Refining a minibinder against an ATP-cone domain-containing protein

The starting design is a helical minibinder of 86 residues, set against a mostly helical face of an ATP-cone domain-containing protein.

Target sequence: MSEGHPNRPTIDVIKRGKRPSEEFDPTKLHHSIMATCLSIRTPEGQADDIAKSVTLGVMSWCETRPEITTNDIRHRATQLLQKLHTDAAFVYQHHKTIM

Starting binder: SNFYDRLFSNPNVQKLIKEYKSGKKSFEDLLKEYGPLLDPENQELLEEYRKFLDAKDEDDFRTLVYYLAYLIVRSEEKKEAKAASQ

Structure prediction before any mutation:
């Protein structure tokens, strides 16, 4: 796989009921936010920009924190998404709760 | 991801993050240095995004730095796309 990614934060995510922890994958979060935005008819270019902004914000928030769970990531992503697209944040936050 | 790998491999992004981590520069200092790399559209996006954050808060400052990094690459990629289309 690709090497030479200096300065990319390595974020280990503690999984509920699992060992060992897994490395945070920004593409998974990106695609989740993108799908949420598209589900409410956000234009594709705007959805992509929002997904990148939220994902980078999550990475920056997590970088200095020693113990990060999937719920922590989802909570922070919701907070950032709320600032950028209120309707998308509602859908993102409540999709898992409804199901 | 391909985008995230490109972002953190970018020389301007690497320099920006290194300077941020030195702890010696405020966000305004970094903006003076790196803002000229942004096209007008991305400068406006940065100004809108800043309204939601407090650059004196450590978490928000770091978020702003990573957003600035994104906009640097976004500006570069737009310039490259224009050059390719001639």
């Amino acid at each position: 796989m690709s090497e030479g990614h200096p300065n990319r934060p390595t974020i280990d995510v503690i999984k509920r009921g699992k060992r060992p922890s897994e490395e945070f994958d920004p593409t998974k979060l990106h695609h989740s936010i993108m799908a949420t935005c598209l589900s409410i008819r956000t234009p594709e270019g705007q959805a992509d920009d929002i997904a990148k902004s939220v994902t980078l914000g999550v990475m920056s928030w997590c970088e200095t924190r020693p113990e990060i769970t999937t719920n922590d990531i989802r909570h922070r992503a919701t907070q950032l998404l709320q600032k950028l697209h209120t309707d998308a944040a509602f859908v993102y936050q409540h999709h898992k709760t409804i199901m | 991801s391909n985008f995230y790998d490109r972002l953190f491999s970018n020389p301007n992004v690497q320099k920006l993050i290194k300077e941020y981590k030195s702890g010696k520069k405020s966000f305004e200092d970094l903006l003076k240095e790196y803002g000229p790399l942004l096209d007008p559209e991305n400068q406006e996006l940065l100004e809108e995004y800043r309204k939601f954050l407090d650059a004196k808060d450590e978490d928000d400052f770091r978020t702003l730095v990573y957003y600035l990094a994104y906009l640097i690459v976004r500006s570069e990629e737009k310039k490259e796309a224009k050059a390719a289309s001639q």

Every structure and effect described here comes from a computed model of the interface, not from measurement.

Binder helix 1 lays Phe3, Tyr4, Leu7 and Phe8 across the surface around target Leu56. Helix 5 runs along target Asp49, Ser53 and Ser60, with a salt bridge toward either end, while helix 4 reaches target Lys83 and Leu84. Each round makes substitutions in the running best, initially this binder, and they carry forward only if the prediction improves.

Round 1 makes Phe3Met/Tyr66Ile. Binder Phe3 rests on target Lys52, while binder Tyr66 lies against target Ser60 and hydrogen-bonds to target Glu63. The bottom line is much poorer predicted binding. The variant has no reliable placement, so its contacts are unknown; either lost ring could matter.

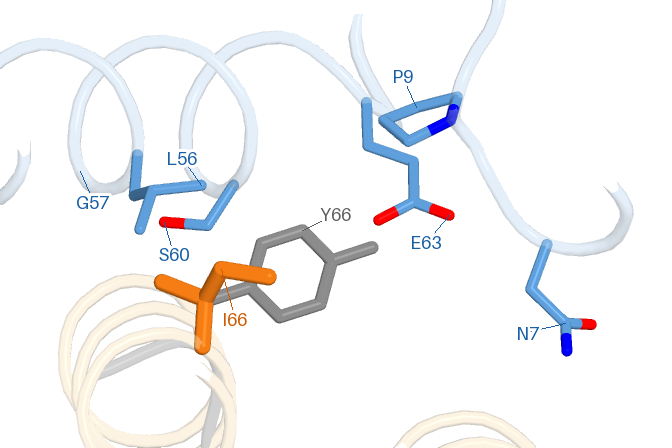
Tyr66Ile overlaid on the earlier pose, with the old side chain gray, the new one orange, and target residues including Ser60 and Glu63 blue. Here and below, any dashes link polar atoms that lie close in one sampled model; a bond that most other predictions lack is treated as absent in the text.

Round 2 tries Tyr4Lys/Phe52Tyr/Leu53Phe. Binder Tyr4 sits among target Pro26, His30, Thr55 and Leu56, and binder Phe52 contacts target Lys83, which binder Leu53 only grazes. The predicted outcome is a loss of binding to the target. No clear pose emerges, but a charged lysine is plausibly a poor replacement for a ring in that largely nonpolar pocket.

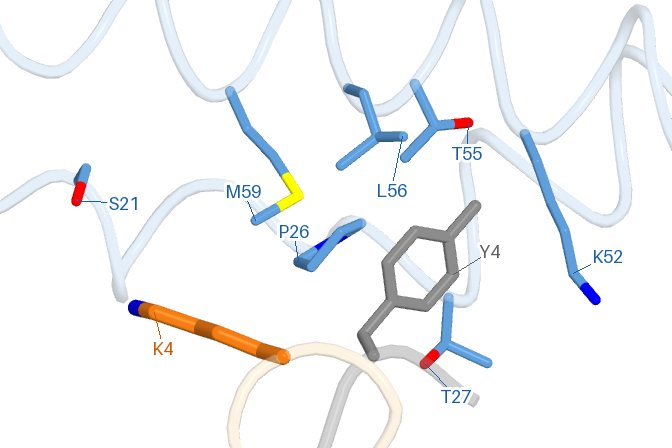
Tyr4Lys among target Pro26, Thr55 and Leu56.

In round 3, Phe3Leu/Arg74Ser replaces the ring on target Lys52 and the arginine paired with target Asp49. This binder is predicted to be a far weaker hit than the running best. Its position is uncertain. Serine cannot form the salt bridge, though the smaller contact surface of leucine may also contribute.

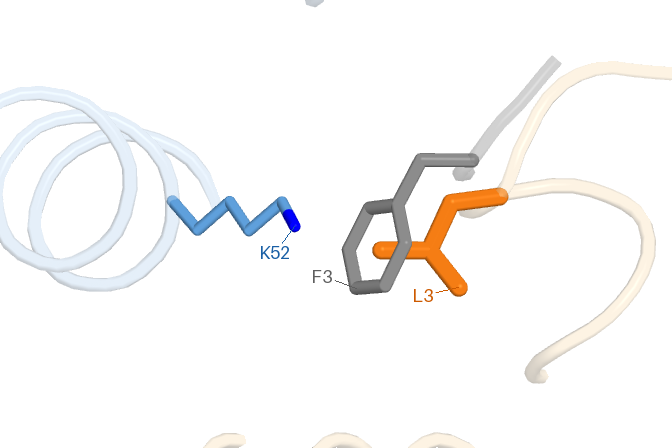
Phe3Leu beside target Lys52.

Round 4 brings Asp59Tyr/Arg62Thr. Binder Asp59 touches target Trp61 and pairs with target Arg65, while binder Arg62 hydrogen-bonds to the backbone of target Ser60. Computed binding afterward is much weaker, with no dependable pose. Removing the arginine should ease repulsion from nearby target Arg65, but any such relief appears outweighed, perhaps by the lost polar contacts.

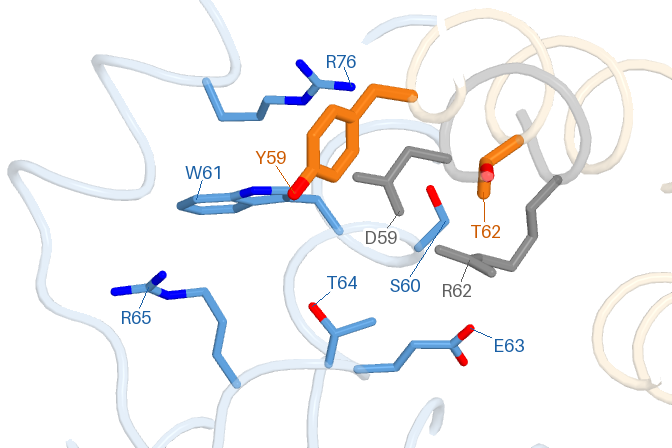
Asp59Tyr/Arg62Thr near target Ser60, Trp61 and Arg65.

Round 5 tests Phe8Leu/Lys21Val. Binder Phe8 nestles among target Arg8, Pro9, Leu56 and Met59, and binder Lys21 forms a salt bridge with target Glu63. The modelled complex seems more loosely bound. Its geometry is unresolved, so the cost could lie in an underfilled patch, the missing charge, or both.

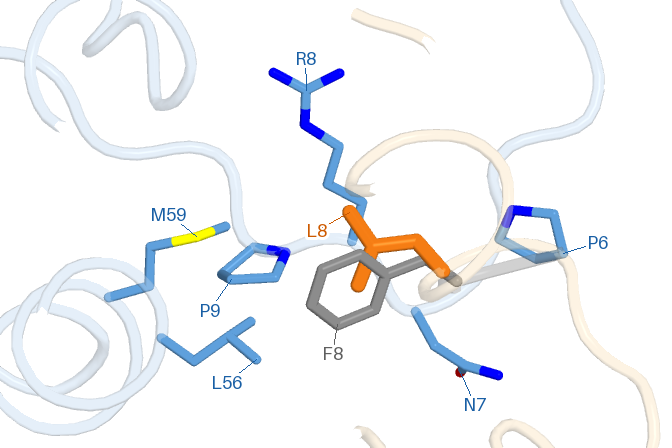
Phe8Leu overlaid on the earlier pose, near target Pro9, Leu56 and Met59.

Round 6 combines Asp59Leu/Tyr67Phe/Arg74Tyr. Binder Asp59 and Arg74 pair with target Arg65 and Asp49 respectively, and binder Tyr67 leans on target Ser53. The binder is expected to show a large loss in affinity relative to the running best. It cannot be placed with confidence; stripping the salt bridges from helix 5 is one possible cause.

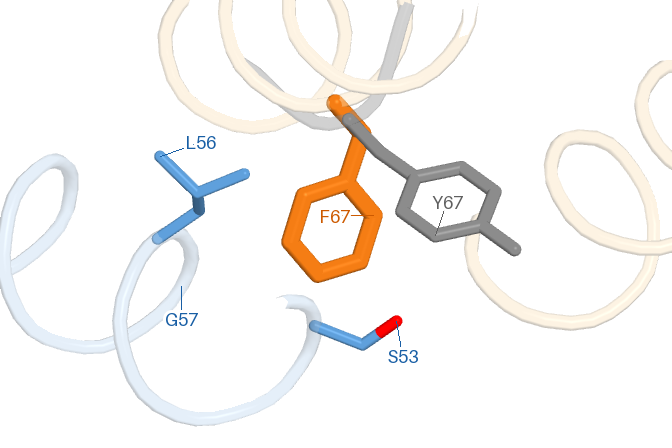
Tyr67Phe beside target Ser53, Leu56 and Gly57.

Round 7 makes Asp5Tyr/Ile17Met/Arg62His. On the binder, Asp5 pairs with target Arg8, Ile17 has no lasting target contact, and Arg62 reaches the backbone of target Ser60. The net result is poorer predicted binding. Without a trustworthy pose, the lost ion pair and the shorter reach of histidine are only suspects.

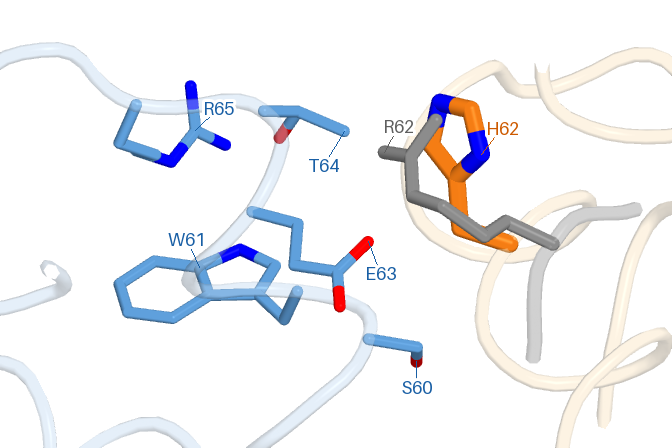
Arg62His near target Ser60, Thr64 and Arg65.

Round 8 pairs Tyr4Phe/Arg62Tyr. Binder Tyr4 hydrogen-bonds to target His30 within its pocket, and binder Arg62 lies against target Ser60. The computed outcome is a large loss of binding. No settled arrangement appears, and this round alone cannot separate the missing hydroxyl from the bulky ring added to helix 5.

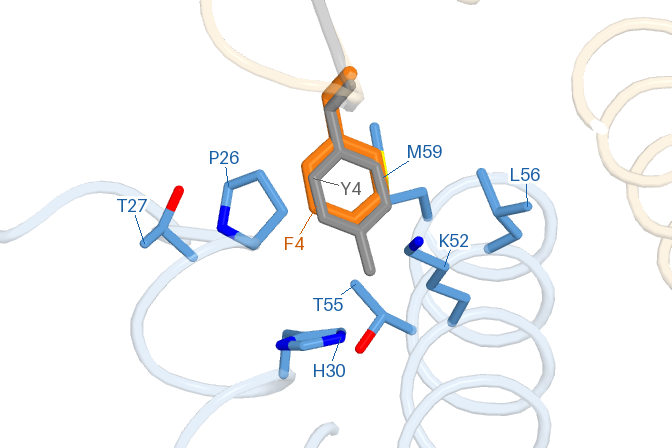
Tyr4Phe among target Pro26, His30 and Leu56.

Round 9 pairs Tyr4Phe/Tyr49Arg. Binder Tyr4 again starts out bonded to target His30, while binder Tyr49 rests on target Leu84. The variant is a stronger predicted hit and becomes the running best.

Binder Phe4 keeps the pocket without the hydrogen bond and also touches target Met59. Binder Arg49 still lies on target Leu84, adding a salt bridge to target Asp49 and a hydrogen bond to target Ser53. Its long stem and charged tip seem suited to this mixed surface, although neither substitution is tested alone. Elsewhere, binder Asp59 loses its pairing with target Arg65, and binder Phe52 eases off target Lys83. Since phenylalanine is tolerated here, Arg62Tyr looks the likelier culprit in round 8.

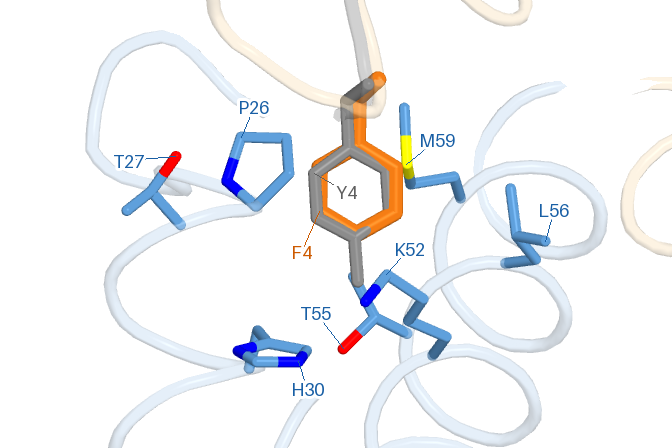
Tyr4Phe with target Pro26, His30, Thr55 and Met59.

Round 10 tries Arg62Val/Tyr66Asn. Both original side chains touch target Ser60, and the arginine now also meets target Trp61 and Thr64. Predicted binding is much weaker. The new contacts cannot be read reliably, but two shorter side chains probably leave this stretch of the target poorly covered.

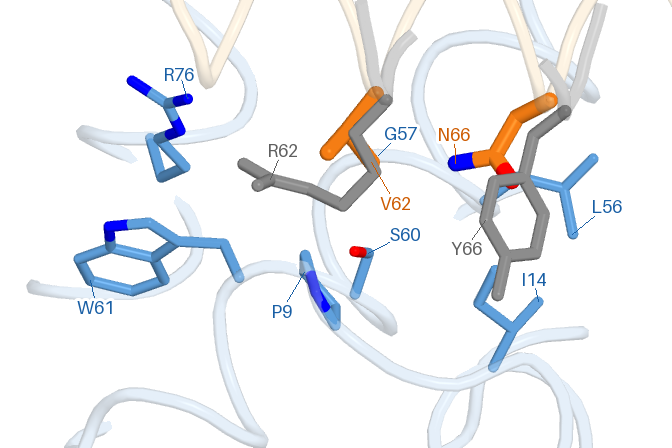
Arg62Val/Tyr66Asn near target Gly57, Ser60 and Trp61.

Round 11 introduces Leu7Gly/Tyr67Lys. Binder Leu7 presses on target Leu56, while binder Tyr67 touches target Ser53 and now hydrogen-bonds to target Asp49. The modelled complex seems far more loosely bound, with no definite pose. Glycine removes a hydrophobic contact and tends to destabilize helices, and lysine may be costly to bury.

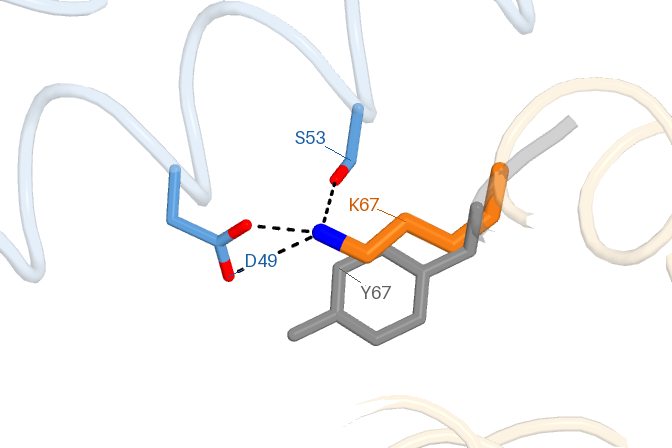
Tyr67Lys beside target Asp49 and Ser53.

Round 12 makes Phe3Ile/Asp59Ser. Binder Phe3 still lies along target Lys52, whereas binder Asp59 now only brushes target Arg76. The binder is expected to lose much of the affinity of the running best. Its placement is unclear, but every replacement of binder Phe3 has accompanied a large drop, suggesting that a flat ring suits the lysine's aliphatic stem. None of these rounds isolates it.

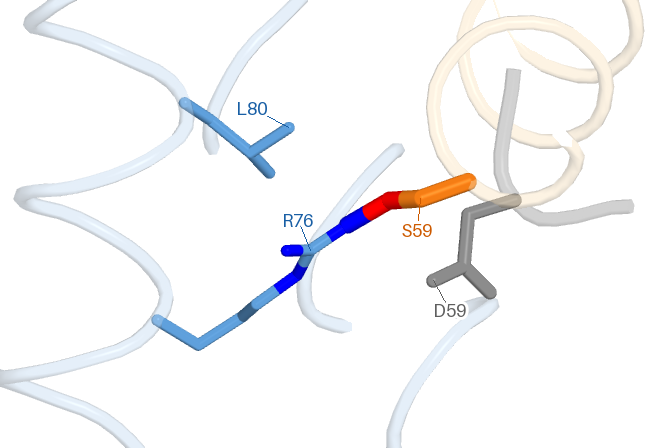
Asp59Ser near target Arg76 and Leu80.

In round 13, Phe4Asn/Arg49Thr changes the ring beside target Pro26 and His30 and the arginine spanning target Asp49, Ser53 and Leu84. The bottom line is much poorer predicted binding. There is no firm pose to inspect; presumably asparagine is too small and polar for the pocket, or threonine gives up too much charge and reach.

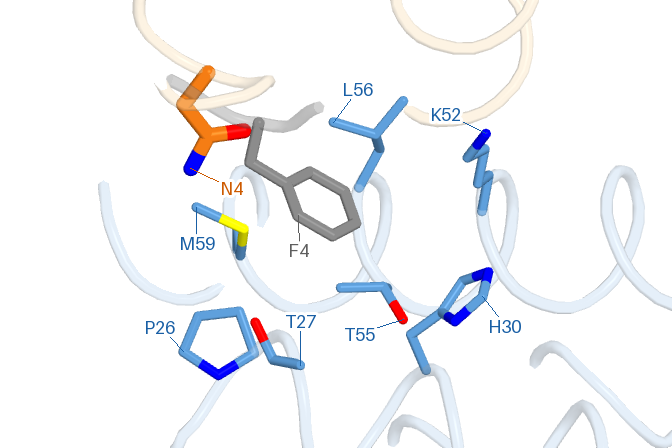
Phe4Asn among target Pro26, His30 and Leu56.

Round 14 tests Leu7His/Phe8Ile/Leu53Ile. Binder Leu7 and Phe8 share target Leu56, the ring also meets target Met59, and binder Leu53 skims target Lys83. The predicted outcome is a large loss of binding. The pose is undetermined, but a polar histidine next to a smaller, branched isoleucine could spoil the hydrophobic face of helix 1.

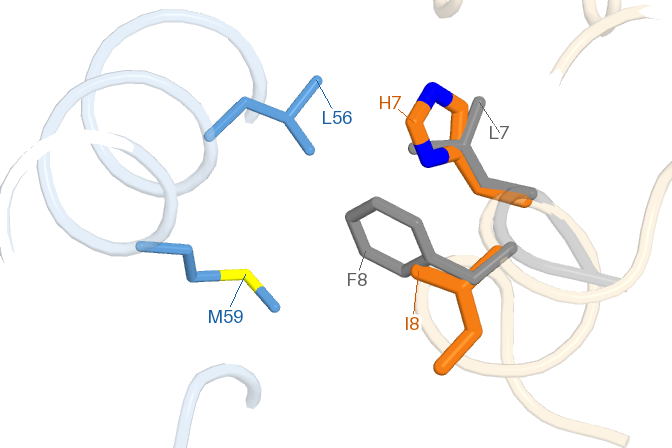
Leu7His/Phe8Ile overlaid on the earlier pose, beside target Leu56 and Met59.

Round 15 brings Asn2His/Phe4Arg/Tyr70Phe. On the binder, Asn2 grazes target Thr27, Phe4 fills its pocket, and Tyr70 hydrogen-bonds to target Asp49 while touching target Lys52. This is a far weaker predicted hit than the running best, and it finds no convincing position. As in round 2, a positive charge aimed at the pocket may be responsible, though the lost hydroxyl could matter too.

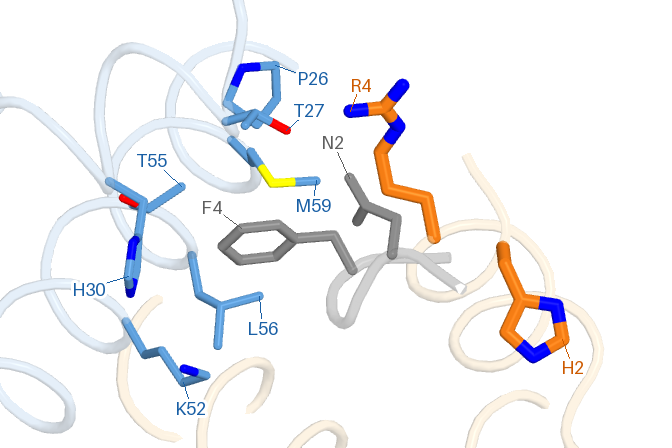
Asn2His/Phe4Arg near target Pro26, Thr27 and His30.

Round 16 makes Phe52Gln/Tyr70Gln. Binder Phe52 has only a glancing contact with target Lys83, and binder Tyr70 sits against target Asp49 and Lys52. Computed binding is much stronger, and both substitutions join the running best.

Binder Gln52 hydrogen-bonds to the backbone of target Leu84. Binder Gln70 bonds to the side chain of target Asp49 and the backbone of target Asp49 and Ser53, while binder Arg74 regains its salt bridge to that aspartate. Flexible amides, able to both donate and accept hydrogen bonds, seem to fit these polar groups better than rings do, though the credit cannot be divided.

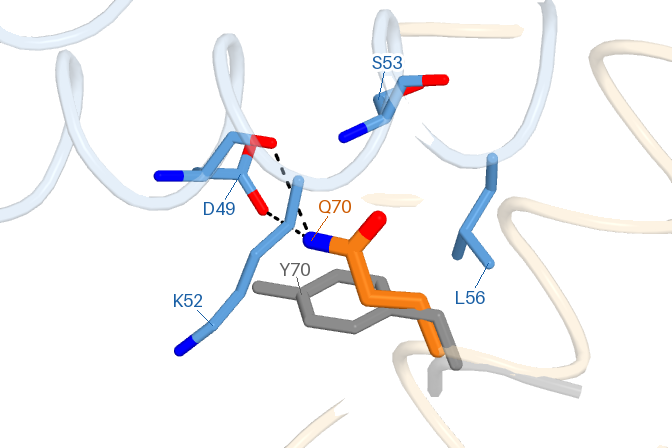
Tyr70Gln among target Asp49, Lys52, Ser53 and Leu56.

Round 17 combines Leu7Met/Gln43Lys/Tyr67Ile. On the binder, Leu7 touches target Leu56, Gln43 makes no persistent contact, and Tyr67 lies against target Asp49 and hydrogen-bonds to it. The modelled complex seems more tightly bound, so all three carry forward.

Binder Met7 stays on target Leu56, binder Lys43 remains unengaged, and binder Ile67 settles on target Ser53. Binder Leu45 and Leu53 now meet target Asp49 and Leu84 respectively, so the smaller isoleucine may let helix 4 and its adjoining loop fit more closely. Some polar contacts disappear, including the bond from binder Arg49 to target Ser53, and the contacts only partly explain the gain.

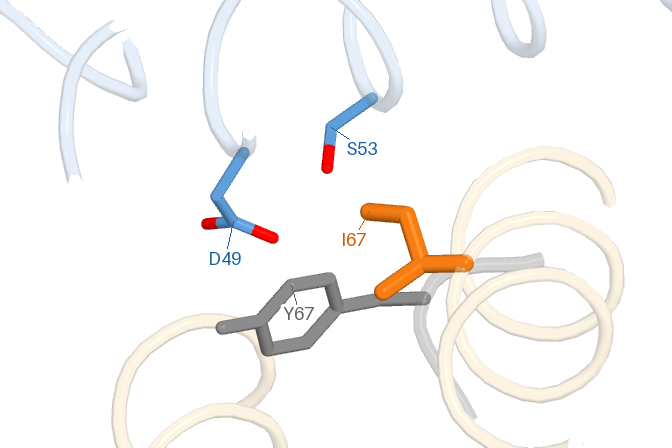
Tyr67Ile beside target Asp49 and Ser53.

Round 18 tries Phe8Tyr/Asp60Ser. Binder Phe8 sits among target Arg8, Pro9, Leu56 and Met59, and binder Asp60 now pairs with target Lys83. The binder is expected to show a large loss in affinity. No reliable pose is available, but burying a hydroxyl and removing a salt bridge are both plausible costs.

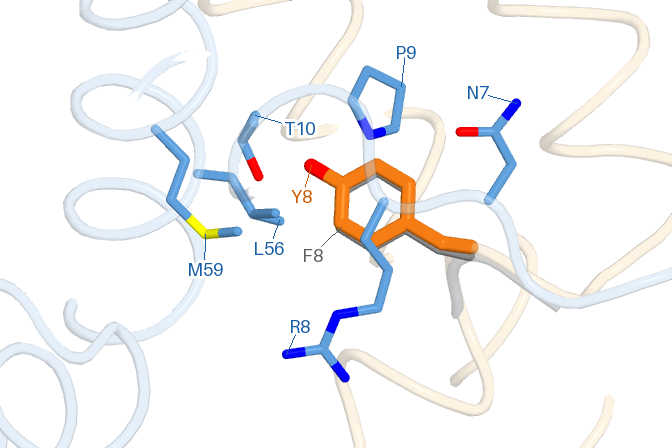
Phe8Tyr overlaid on the earlier pose, near target Arg8, Pro9, Leu56 and Met59.

Round 19 makes Gln14His/Asp59Ser/Tyr66Gly. Binder Gln14 brushes the target's N-terminal loop, binder Asp59 skims target Trp61 and Arg76, and binder Tyr66 covers target Ser60. The net result is much poorer predicted binding. The binder shifts: its His14 has no stable partner, its Ser59 hydrogen-bonds to target Arg76, and its Gly66 scarcely reaches target Ile11 and Leu56. Despite new contacts elsewhere, binder Asp5 loses target Arg8, and binder Phe8 leaves target Arg8 and Leu56. The tyrosine may have been helping to hold the binder in register.

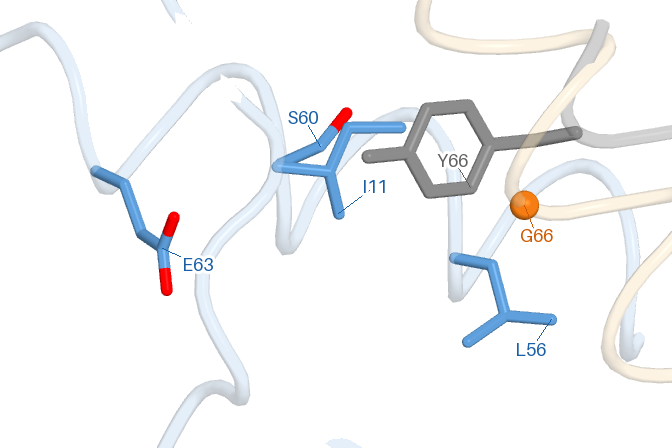
Tyr66Gly near target Ile11, Leu56, Ser60 and Glu63.

The overall best is the design from round 17, carrying Tyr4Phe/Leu7Met/Gln43Lys/Tyr49Arg/Phe52Gln/Tyr67Ile/Tyr70Gln, and it is predicted to bind far better than the start.

Its sequence: SNFFDRMFSNPNVQKLIKEYKSGKKSFEDLLKEYGPLLDPENKELLEERRKQLDAKDEDDFRTLVYILAQLIVRSEEKKEAKAASQ

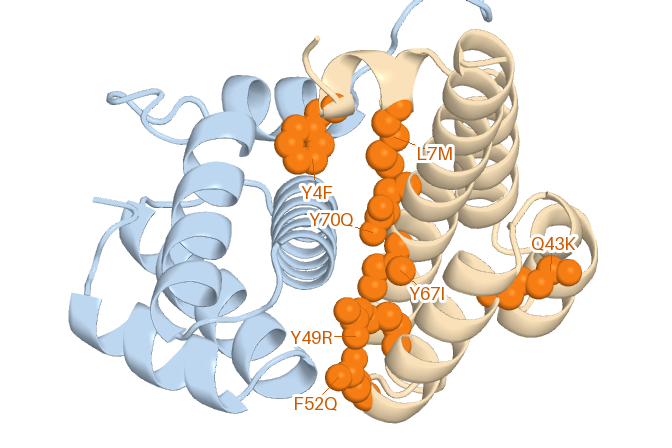
The whole final complex, with the target pale blue, the binder pale orange, and side chains that differ from the start as orange spheres.

Because the substitutions always come in groups, preferences at single positions are inferences. The predictions favor a hydrophobic face on binder helix 1, with phenylalanines at 3, 4 and 8 and methionine or leucine at 7, covering target Lys52, Leu56, Met59 and the pocket by target Pro26. Around target Asp49 and Ser53 they favor long polar side chains, with arginine at binder positions 49 and 74 and glutamine at 70, beside a compact hydrophobe at 67. Binder Gln52 and Asp60 suit the edge at target Leu84 and Lys83, while binder Arg62 and Tyr66 are best kept over target Ser60.

The predictions disfavor charged or small polar residues at binder position 4, replacement of the rings at 3, 8 and 66, glycine on the contacting helix faces, and removal of the charges that pair with target Arg8, Asp49, Glu63 and Lys83.